Nanobody design against CutA1

The target is the CutA1 divalent ion tolerance protein from Polynucleobacter.

Target sequence: MPQTPQDNLDAMLLVITSLPSVDTAKALAKDLIESRLAACVQLQEGIQSLYRWEGKICEAQEVLLSAKTMATKWAEISAFIQDKHPYELPEILAFSPEQYEYQYGKWAKSEVNSKS

Starting nanobody, numbered sequentially along the chain: EVQLLESGGGLVQPGGSLRLSCAASGFTSSIKYMSWVRQAPGKGPEWVSGIDPYYNEAYYADSVQGRFTISRDNSKNTLYLQMNSLRAEDTAVYYCARGGGPGPGGDGYFVSAKSRGQGTLVTVSS

The predicted pose of the binder on its target:
């Protein structure tokens, strides 16, 4: 059955952060899944980051981590990422998809609401 | 304010070993990502090794993989770099660095004086 937009939707979040290596990103991704804070985590290598810090333009190669979770988990997932992140001022942003396929969302909700 | 103090540098023959130390103080919370960066005479900075304190993941530049080992003693807030099988091209001033902003801090392009110590000189020569 197709689902109309916003009908009965629990809000999903795509939470992103950037990390210094794929090994650190994999470790954090596994922790997020095992802690039931994310249903799915995707990693993307090859990110070139440029930013100004202390008057200088800095460049770094990073790995983008994207975690799919539910809005009810925001306080927990953001604190978890902040606590375990190797940076002192990590990027932690959330986006809410306006639409998601119903069965995928149901599965995601189930994974983050299950007890370990 | 975090303070970093490198030590352990010196003159060593090719094939020799040194252990560098970085004493860190002034942390008010858990220790974050730290790294070693080196700068050879006449060259720009080069990232050498980094460690994730929570996950204990260590990383190395290709040029030192298998010869250098990064480690940490959380009880002493001290970072180490064990350097074995030293070569002339390892001659450099070695800096301990931490992330001071939204990135790794010691990425090889820029290491702010606020994000590193004074350095310790390693000379590998016959």
């Amino acid at each position: 059955m197709p689902q109309t937009p916003q009908d009965n939707l629990d809000a999903m979040l795509l939470v992103i952060t950037s990390l210094p290596s794929v090994d650190t990103a994999k470790a954090l991704a596994k922790d997020l899944i095992e802690s039931r804070l994310a249903a799915c985590v995707q990693l993307q290598e090859g990110i070139q980051s440029l930013y100004r810090w202390e008057g200088k333009i800095c460049e770094a190669q990073e790995v983008l981590l994207s975690a799919k979770t539910m809005a009810t988990k925001w306080a927990e997932i953001s604190a978890f990422i902040q606590d375990k992140h190797p940076y002192e001022l990590p990027e932690i942003l959330a986006f809410s998809p306006e639409q998601y396929e119903y069965q995928y969302g149901k599965w995601a909700k189930s994974e983050v609401n299950s007890k370990s | 304010e975090v303070q970093l103090l490198e030590s352990g540098g010196g003159l060593v023959q090719p094939g020799g070993s040194l252990r560098l130390s970085c004493a860190a103080s002034g942390f008010t919370s858990s220790i974050k990502y730290m790294s070693w960066v080196r700068q050879a005479p006449g060259k720009g900075p080069e990232w050498v090794s980094g460690i994730d304190p929570y996950y204990n993941e260590a990383y190395y530049a290709d040029s030192v993989q298998g010869r250098f080992t990064i480690s940490r003693d959380n009880s002493k807030n001290t970072l180490y770099l064990q350097m074995n099988s030293l070569r002339a091209e390892d001659t450099a001033v070695y800096y301990c660095a931490r992330g001071g902003g939204p990135g790794p801090g010691g990425d090889g392009y820029f290491v702010s004086a606020k994000s590193r110590g004074q350095g310790t000189l390693v000379t590998v020569s016959s």

All structures and outcomes here are computed predictions, assessed where the two proteins meet, and none is measured.

Round 1 gives the nanobody glutamate in place of Lys32, proline in place of Lys114 and arginine in place of Ser115. Predicted binding is weaker. Neither design can be placed reliably on the target, so contacts offer no explanation. The starting sequence remains the current lead.

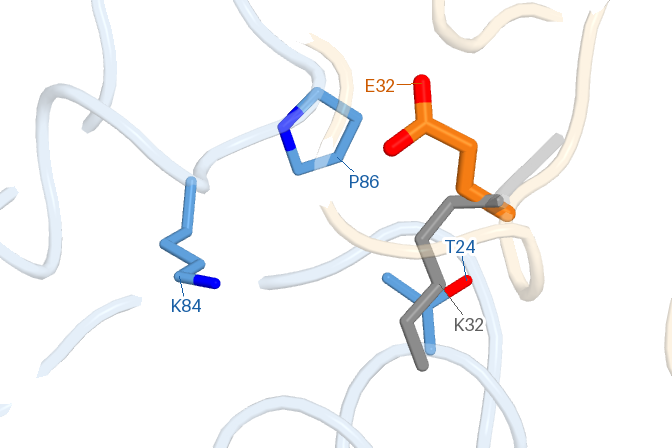
Glutamate in place of binder Lys32 near target Thr24, Lys84 and Pro86, with the old side chain gray, the new one orange and target residues blue. Dashes in these pictures mark polar contacts in a single prediction; some don't hold up in repeat predictions, and the text doesn't count them.

Round 2 tries leucine in place of binder Tyr54, phenylalanine in place of Tyr55 and methionine in place of Gly100. The variant comes out behind in the prediction. Its position on the target is also uncertain, leaving the cause unknown.

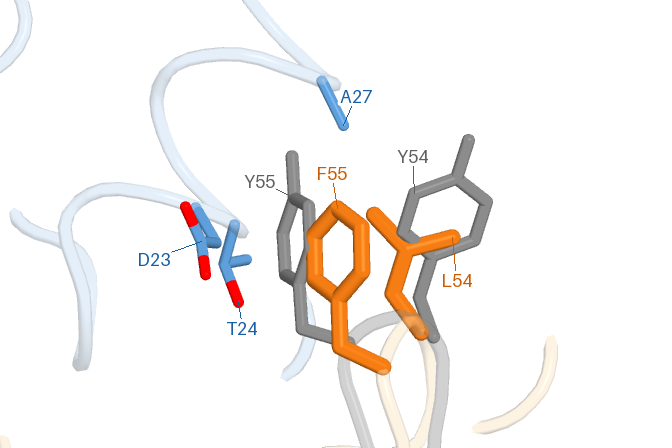
Phenylalanine in place of binder Tyr55 and leucine in place of Tyr54, with target Asp23, Thr24 and Ala27.

Round 3 puts isoleucine in place of binder Pro53 and arginine in place of Gly106. Predicted binding is far stronger, and this becomes the current lead. The nanobody now has a defined position, with Arg106 in CDR3 hydrogen bonding to the backbone of target Pro20. Arginine offers reach and hydrogen bond donors that glycine lacks. Ile53 makes no lasting target contact but might reshape CDR2, so either replacement could contribute.

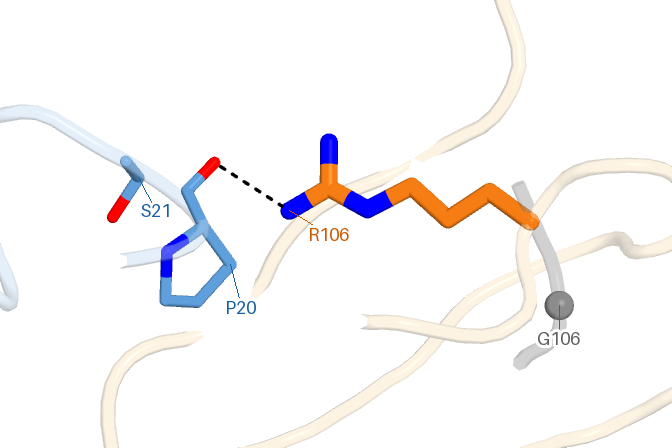
Arginine in place of binder Gly106, with target Pro20 and Ser21.

Round 4 introduces tryptophan in place of binder Lys32, tyrosine in place of Pro104 and isoleucine in place of Asp107. The calculation strongly disfavors them. In the current lead, Lys32 of CDR1 hydrogen bonds to the backbone of target Gln82, His85 and Tyr87, Pro104 rests against target Ala60 and Tyr87, and Asp107 only grazes the surface. The variant has no dependable placement. Losing lysine's amino group, a good partner for backbone carbonyls, may be part of the reason.

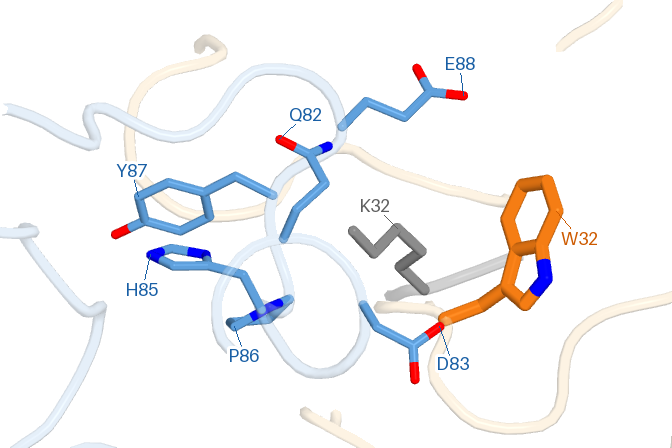
Tryptophan in place of binder Lys32, overlaid on the earlier complex with target Gln82, His85, Pro86 and Tyr87.

Round 5 tests isoleucine in place of binder Glu57, arginine in place of Gly103 and serine in place of Tyr109. This set comes out ahead in the prediction and is carried forward. Glu57 holds a negative charge near target Asp23, whereas Ile57 lies against Asp23 and Thr24, plausibly relieving repulsion. Arg103 reaches target Pro20 and Ala60 and hydrogen bonds to the Pro20 backbone, while Ser109 gives up the tyrosine's contacts with target Trp53 and Cys58. The nanobody also moves, bringing its Arg106 against target Tyr51 and into a salt bridge with target Glu62.

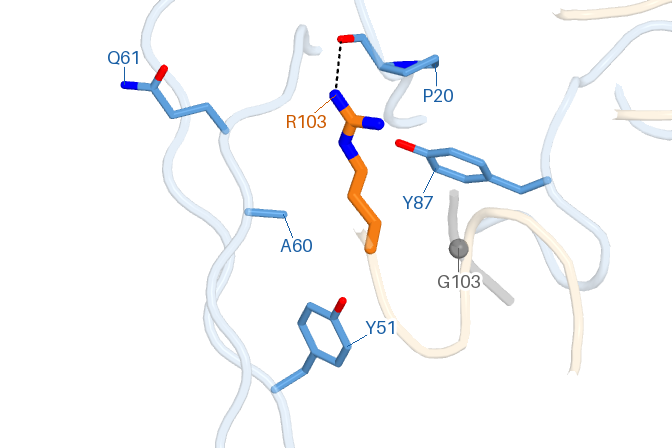
Arginine in place of binder Gly103, with target Pro20, Tyr51, Ala60 and Tyr87.

Round 6 uses asparagine in place of binder Tyr54, valine in place of Tyr55 and tryptophan in place of Pro104. Predicted binding is much weaker. In the current lead, Tyr55 nestles against target Ala27, Leu28, Asp31 and Lys84 and hydrogen bonds to Asp31. Tyr54 also leans on target Lys84, and the Pro104 backbone hydrogen bonds to target Tyr51. The variant cannot be positioned with confidence, perhaps because the smaller CDR2 side chains cannot cover this helical surface.

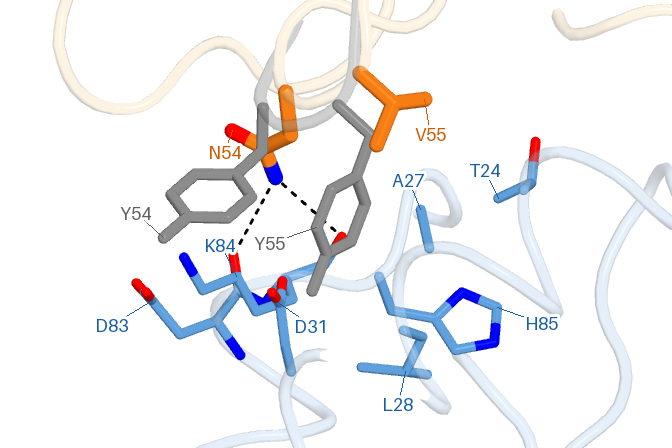
Valine in place of binder Tyr55 and asparagine in place of Tyr54, with target Ala27, Leu28, Asp31 and Lys84.

Round 7 puts valine in place of both Tyr55 and Asp107 in the binder. The pair falls far behind in the prediction. Val55 only skims target Asp23, Thr24 and Ala27, without the tyrosine's close fit or hydrogen bond, while position 107 is marginal before and after. The nanobody shifts, and its Lys32 loses its bonds to the backbone of target His85 and Tyr87. The missing tyrosine seems the likelier cause.

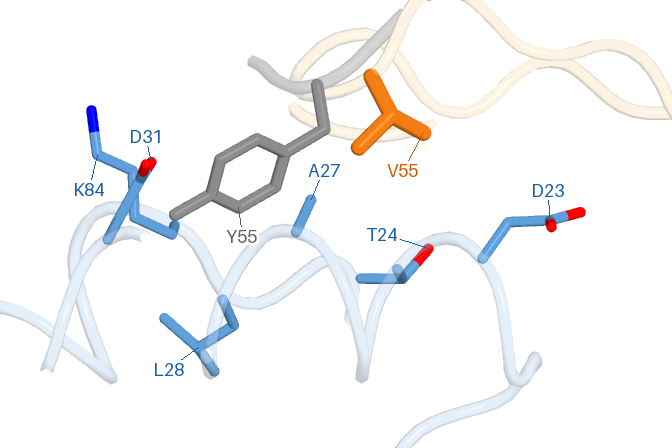
Valine in place of binder Tyr55, with target Asp23, Thr24, Ala27 and Asp31.

Round 8 brings asparagine in place of binder Tyr55, valine in place of Ile57 and lysine in place of Gly108. The combination is heavily disfavored by the calculation. No reliable arrangement emerges, so only the old contacts give clues. Asparagine is polar but probably too short to span target Ala27, Leu28, Asp31 and Lys84, and valine trims the side chain lying on target Asp23 and Thr24. Gly108 has no regular contact to lose.

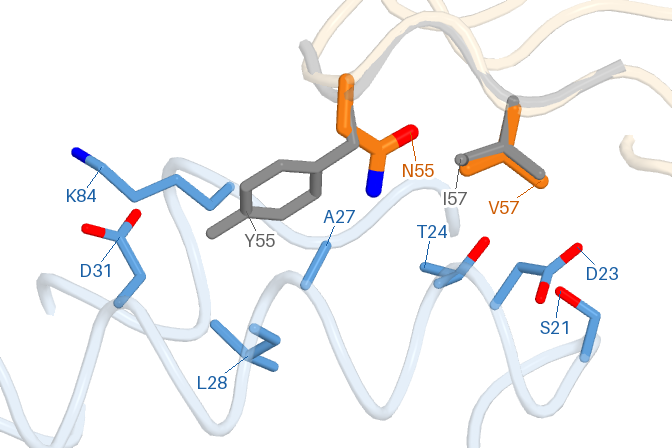
Asparagine in place of binder Tyr55 and valine in place of Ile57, overlaid on the earlier complex with target Asp23, Thr24, Ala27 and Asp31.

Round 9 tries asparagine in place of binder Lys32, tryptophan in place of Asp52 and asparagine in place of Pro104. Binding is predicted to be far weaker. All the new side chains hydrogen bond to the target backbone, and Trp52 spreads across target Leu19, Thr24 and Lys84 through Pro86. However, the Asp52 bond to target Thr24 disappears, and as the nanobody moves, its Tyr55 leaves target Lys84 and its Tyr59 leaves target Ser21. The bulky indole may gain its contacts by displacing more useful ones.

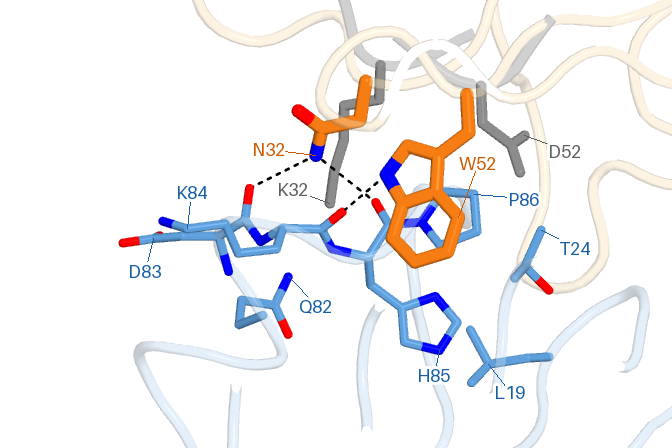
Asparagine in place of binder Lys32 and tryptophan in place of Asp52, with target Thr24, Asp83, Lys84, His85 and Pro86.

Round 10 introduces glutamate in place of binder Asp52, arginine in place of Gly101 and phenylalanine in place of Gly105. The calculation favors this design, which becomes the current lead. Glu52 keeps the hydrogen bond to target Thr24 and the contact with Pro86, and its longer chain also rests on Thr24. Phe105 lays a ring against target Pro20 and Tyr87, while Arg101 stays peripheral. The added packing may outweigh what a shift in position costs, including the bond from binder Pro104 to target Tyr51. Binder Lys32 trades its bond to the target backbone at Tyr87 for one at Asp83.

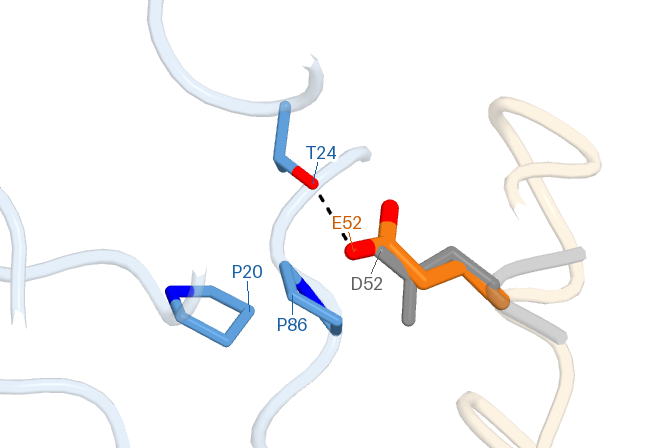
Glutamate in place of binder Asp52, with target Pro20, Thr24 and Pro86.

Round 11 tests histidine in place of binder Lys32, aspartate in place of Tyr54 and valine in place of Arg103. Predicted binding weakens. His32 bonds to the target backbone at His85 instead of Gln82 and Asp83. Asp54 still meets target Lys84 but brings a negative charge near target Asp83, and Val103 loses the contact that arginine now makes with target Tyr51. Any of these could contribute.

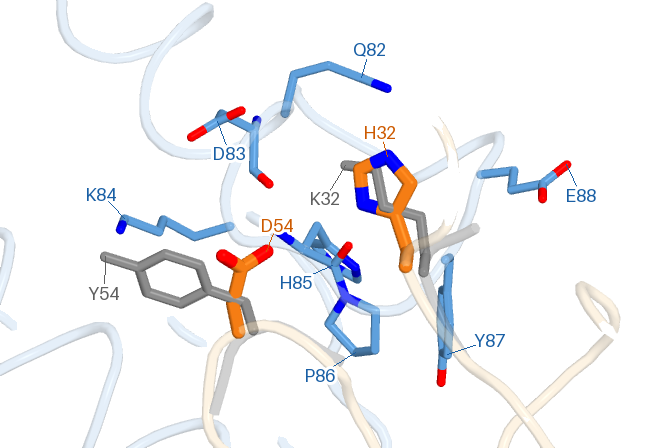
Histidine in place of binder Lys32 and aspartate in place of Tyr54, with target Gln82 through Glu88.

Round 12 puts methionine in place of binder Tyr55 and lysine in place of Val111. The result comes out far behind in the prediction. Met55 keeps the hydrophobic contacts with target Ala27 and Leu28 but loses Asp31 and Lys84, and position 111 has no persistent contact either way. In the shifted complex, binder Tyr54 takes over the hydrogen bond to target Asp31, while binder Lys32 loses its bond to target Asp83. Hydrophobicity alone appears insufficient at position 55.

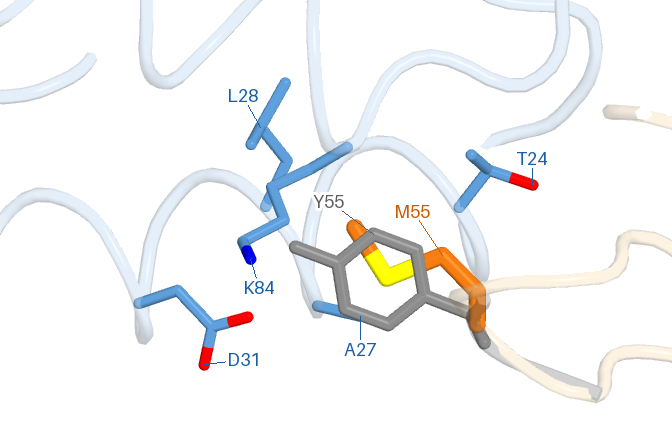
Methionine in place of binder Tyr55, with target Ala27, Leu28, Asp31 and Lys84.

Round 13 uses tyrosine in place of binder Ser30, tryptophan in place of Tyr33 and tyrosine in place of Gly99. Predicted binding is essentially unchanged, and the current lead stays. Before and after, positions 30 and 99 only brush target Glu88, and position 33 only brushes target Pro86, so the larger rings seem to find little to hold. Gains elsewhere, including a salt bridge from binder Arg101 to target Glu54, bring no clear advantage.

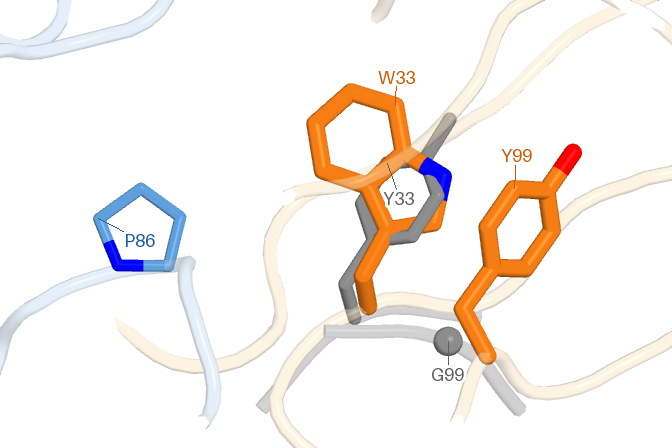
Tryptophan in place of binder Tyr33 and tyrosine in place of Gly99, with target Pro86.

Round 14 pairs leucine in place of binder Tyr54 with glutamine in place of Tyr55. This is strongly disfavored by the calculation. Leu54 preserves the contact with target Lys84, but Gln55 retains only target Ala27 and makes no hydrogen bond to Asp31. Binder Lys32 again loses its bond to target Asp83. A flexible amide seems a poor substitute for a hydroxyl held on a broad, rigid ring.

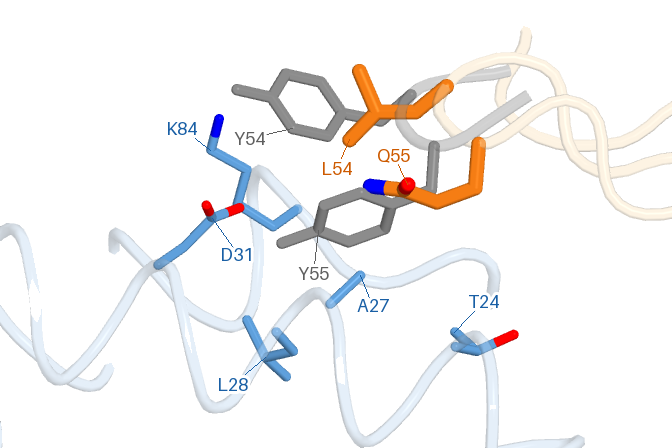
Glutamine in place of binder Tyr55 and leucine in place of Tyr54, with target Ala27, Leu28, Asp31 and Lys84.

Round 15 brings valine in place of binder Glu52, tryptophan in place of Pro102 and asparagine in place of Val111. The prediction puts this variant behind. Val52 still sits against target Thr24 and Pro86, but its side chain cannot hydrogen bond, and binder Tyr59 also loses its bonds to target Ser21 and Thr24. Trp102 keeps target Trp53 and adds Leu89, while Asn111 hardly reaches the target. The lost polar contacts may count for more than the added surface.

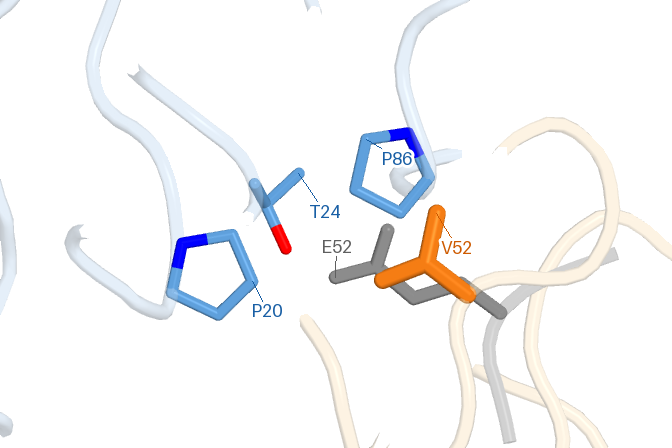
Valine in place of binder Glu52, with target Pro20, Thr24 and Pro86.

Round 16 tries arginine in place of binder Lys32 and asparagine in place of Tyr59. Predicted binding is weaker. Arg32 preserves the backbone bonds to target Gln82 and Asp83 and touches more of the neighboring surface. The shorter Asn59 loses the tyrosine's hydrogen bonds to target Ser21 and Thr24, making it the more plausible cause, although the replacements are not tested separately.

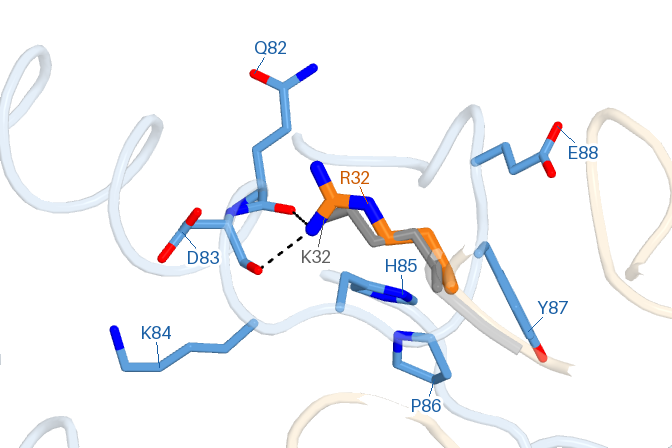
Arginine in place of binder Lys32, with target Gln82, Asp83, Pro86, Tyr87 and Glu88.

The best design overall is that of round 10, which comes out far ahead of the start in the prediction and has a confidently modelled interface. It carries Ile53 and Arg106 from round 3, Ile57, Arg103 and Ser109 from round 5, and Glu52, Arg101 and Phe105 from round 10.

Final sequence: EVQLLESGGGLVQPGGSLRLSCAASGFTSSIKYMSWVRQAPGKGPEWVSGIEIYYNIAYYADSVQGRFTISRDNSKNTLYLQMNSLRAEDTAVYYCARGGRPRPFRDGSFVSAKSRGQGTLVTVSS

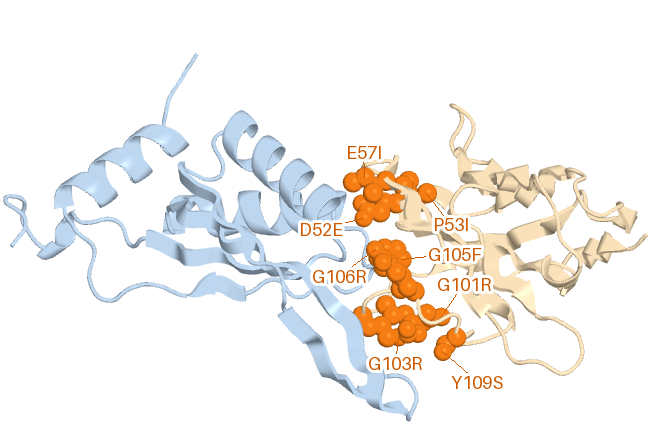
The whole final complex, with the target pale blue, the binder pale orange and side chains that differ from the start as orange spheres.

Because the replacements come in groups, the preference at each position is an inference. The predictions most clearly favor tyrosine at binder position 55, covering target Ala27, Leu28 and Lys84 and hydrogen bonding to Asp31, with binder Tyr54 alongside. They also favor a long, positively charged donor at position 32 for the target backbone at Gln82 and Asp83, with lysine the best supported. Around target Ser21, Asp23 and Thr24, they favor hydrogen bonds from binder Glu52 and Tyr59 and an uncharged side chain such as Ile57.

In CDR3, the favored design sets Pro102, Arg103 and Phe105 against the target's aromatic Trp53, Tyr51 and Tyr87, respectively, and its unaltered Arg98 forms a salt bridge with target Glu88. The calculations argue against nonaromatic side chains at binder position 55, acidic ones near target Asp23 or Asp83, and a bulky or purely hydrophobic residue at position 52. Extra aromatic bulk at the fringe, at binder positions 30, 33 and 99, brings no predicted benefit.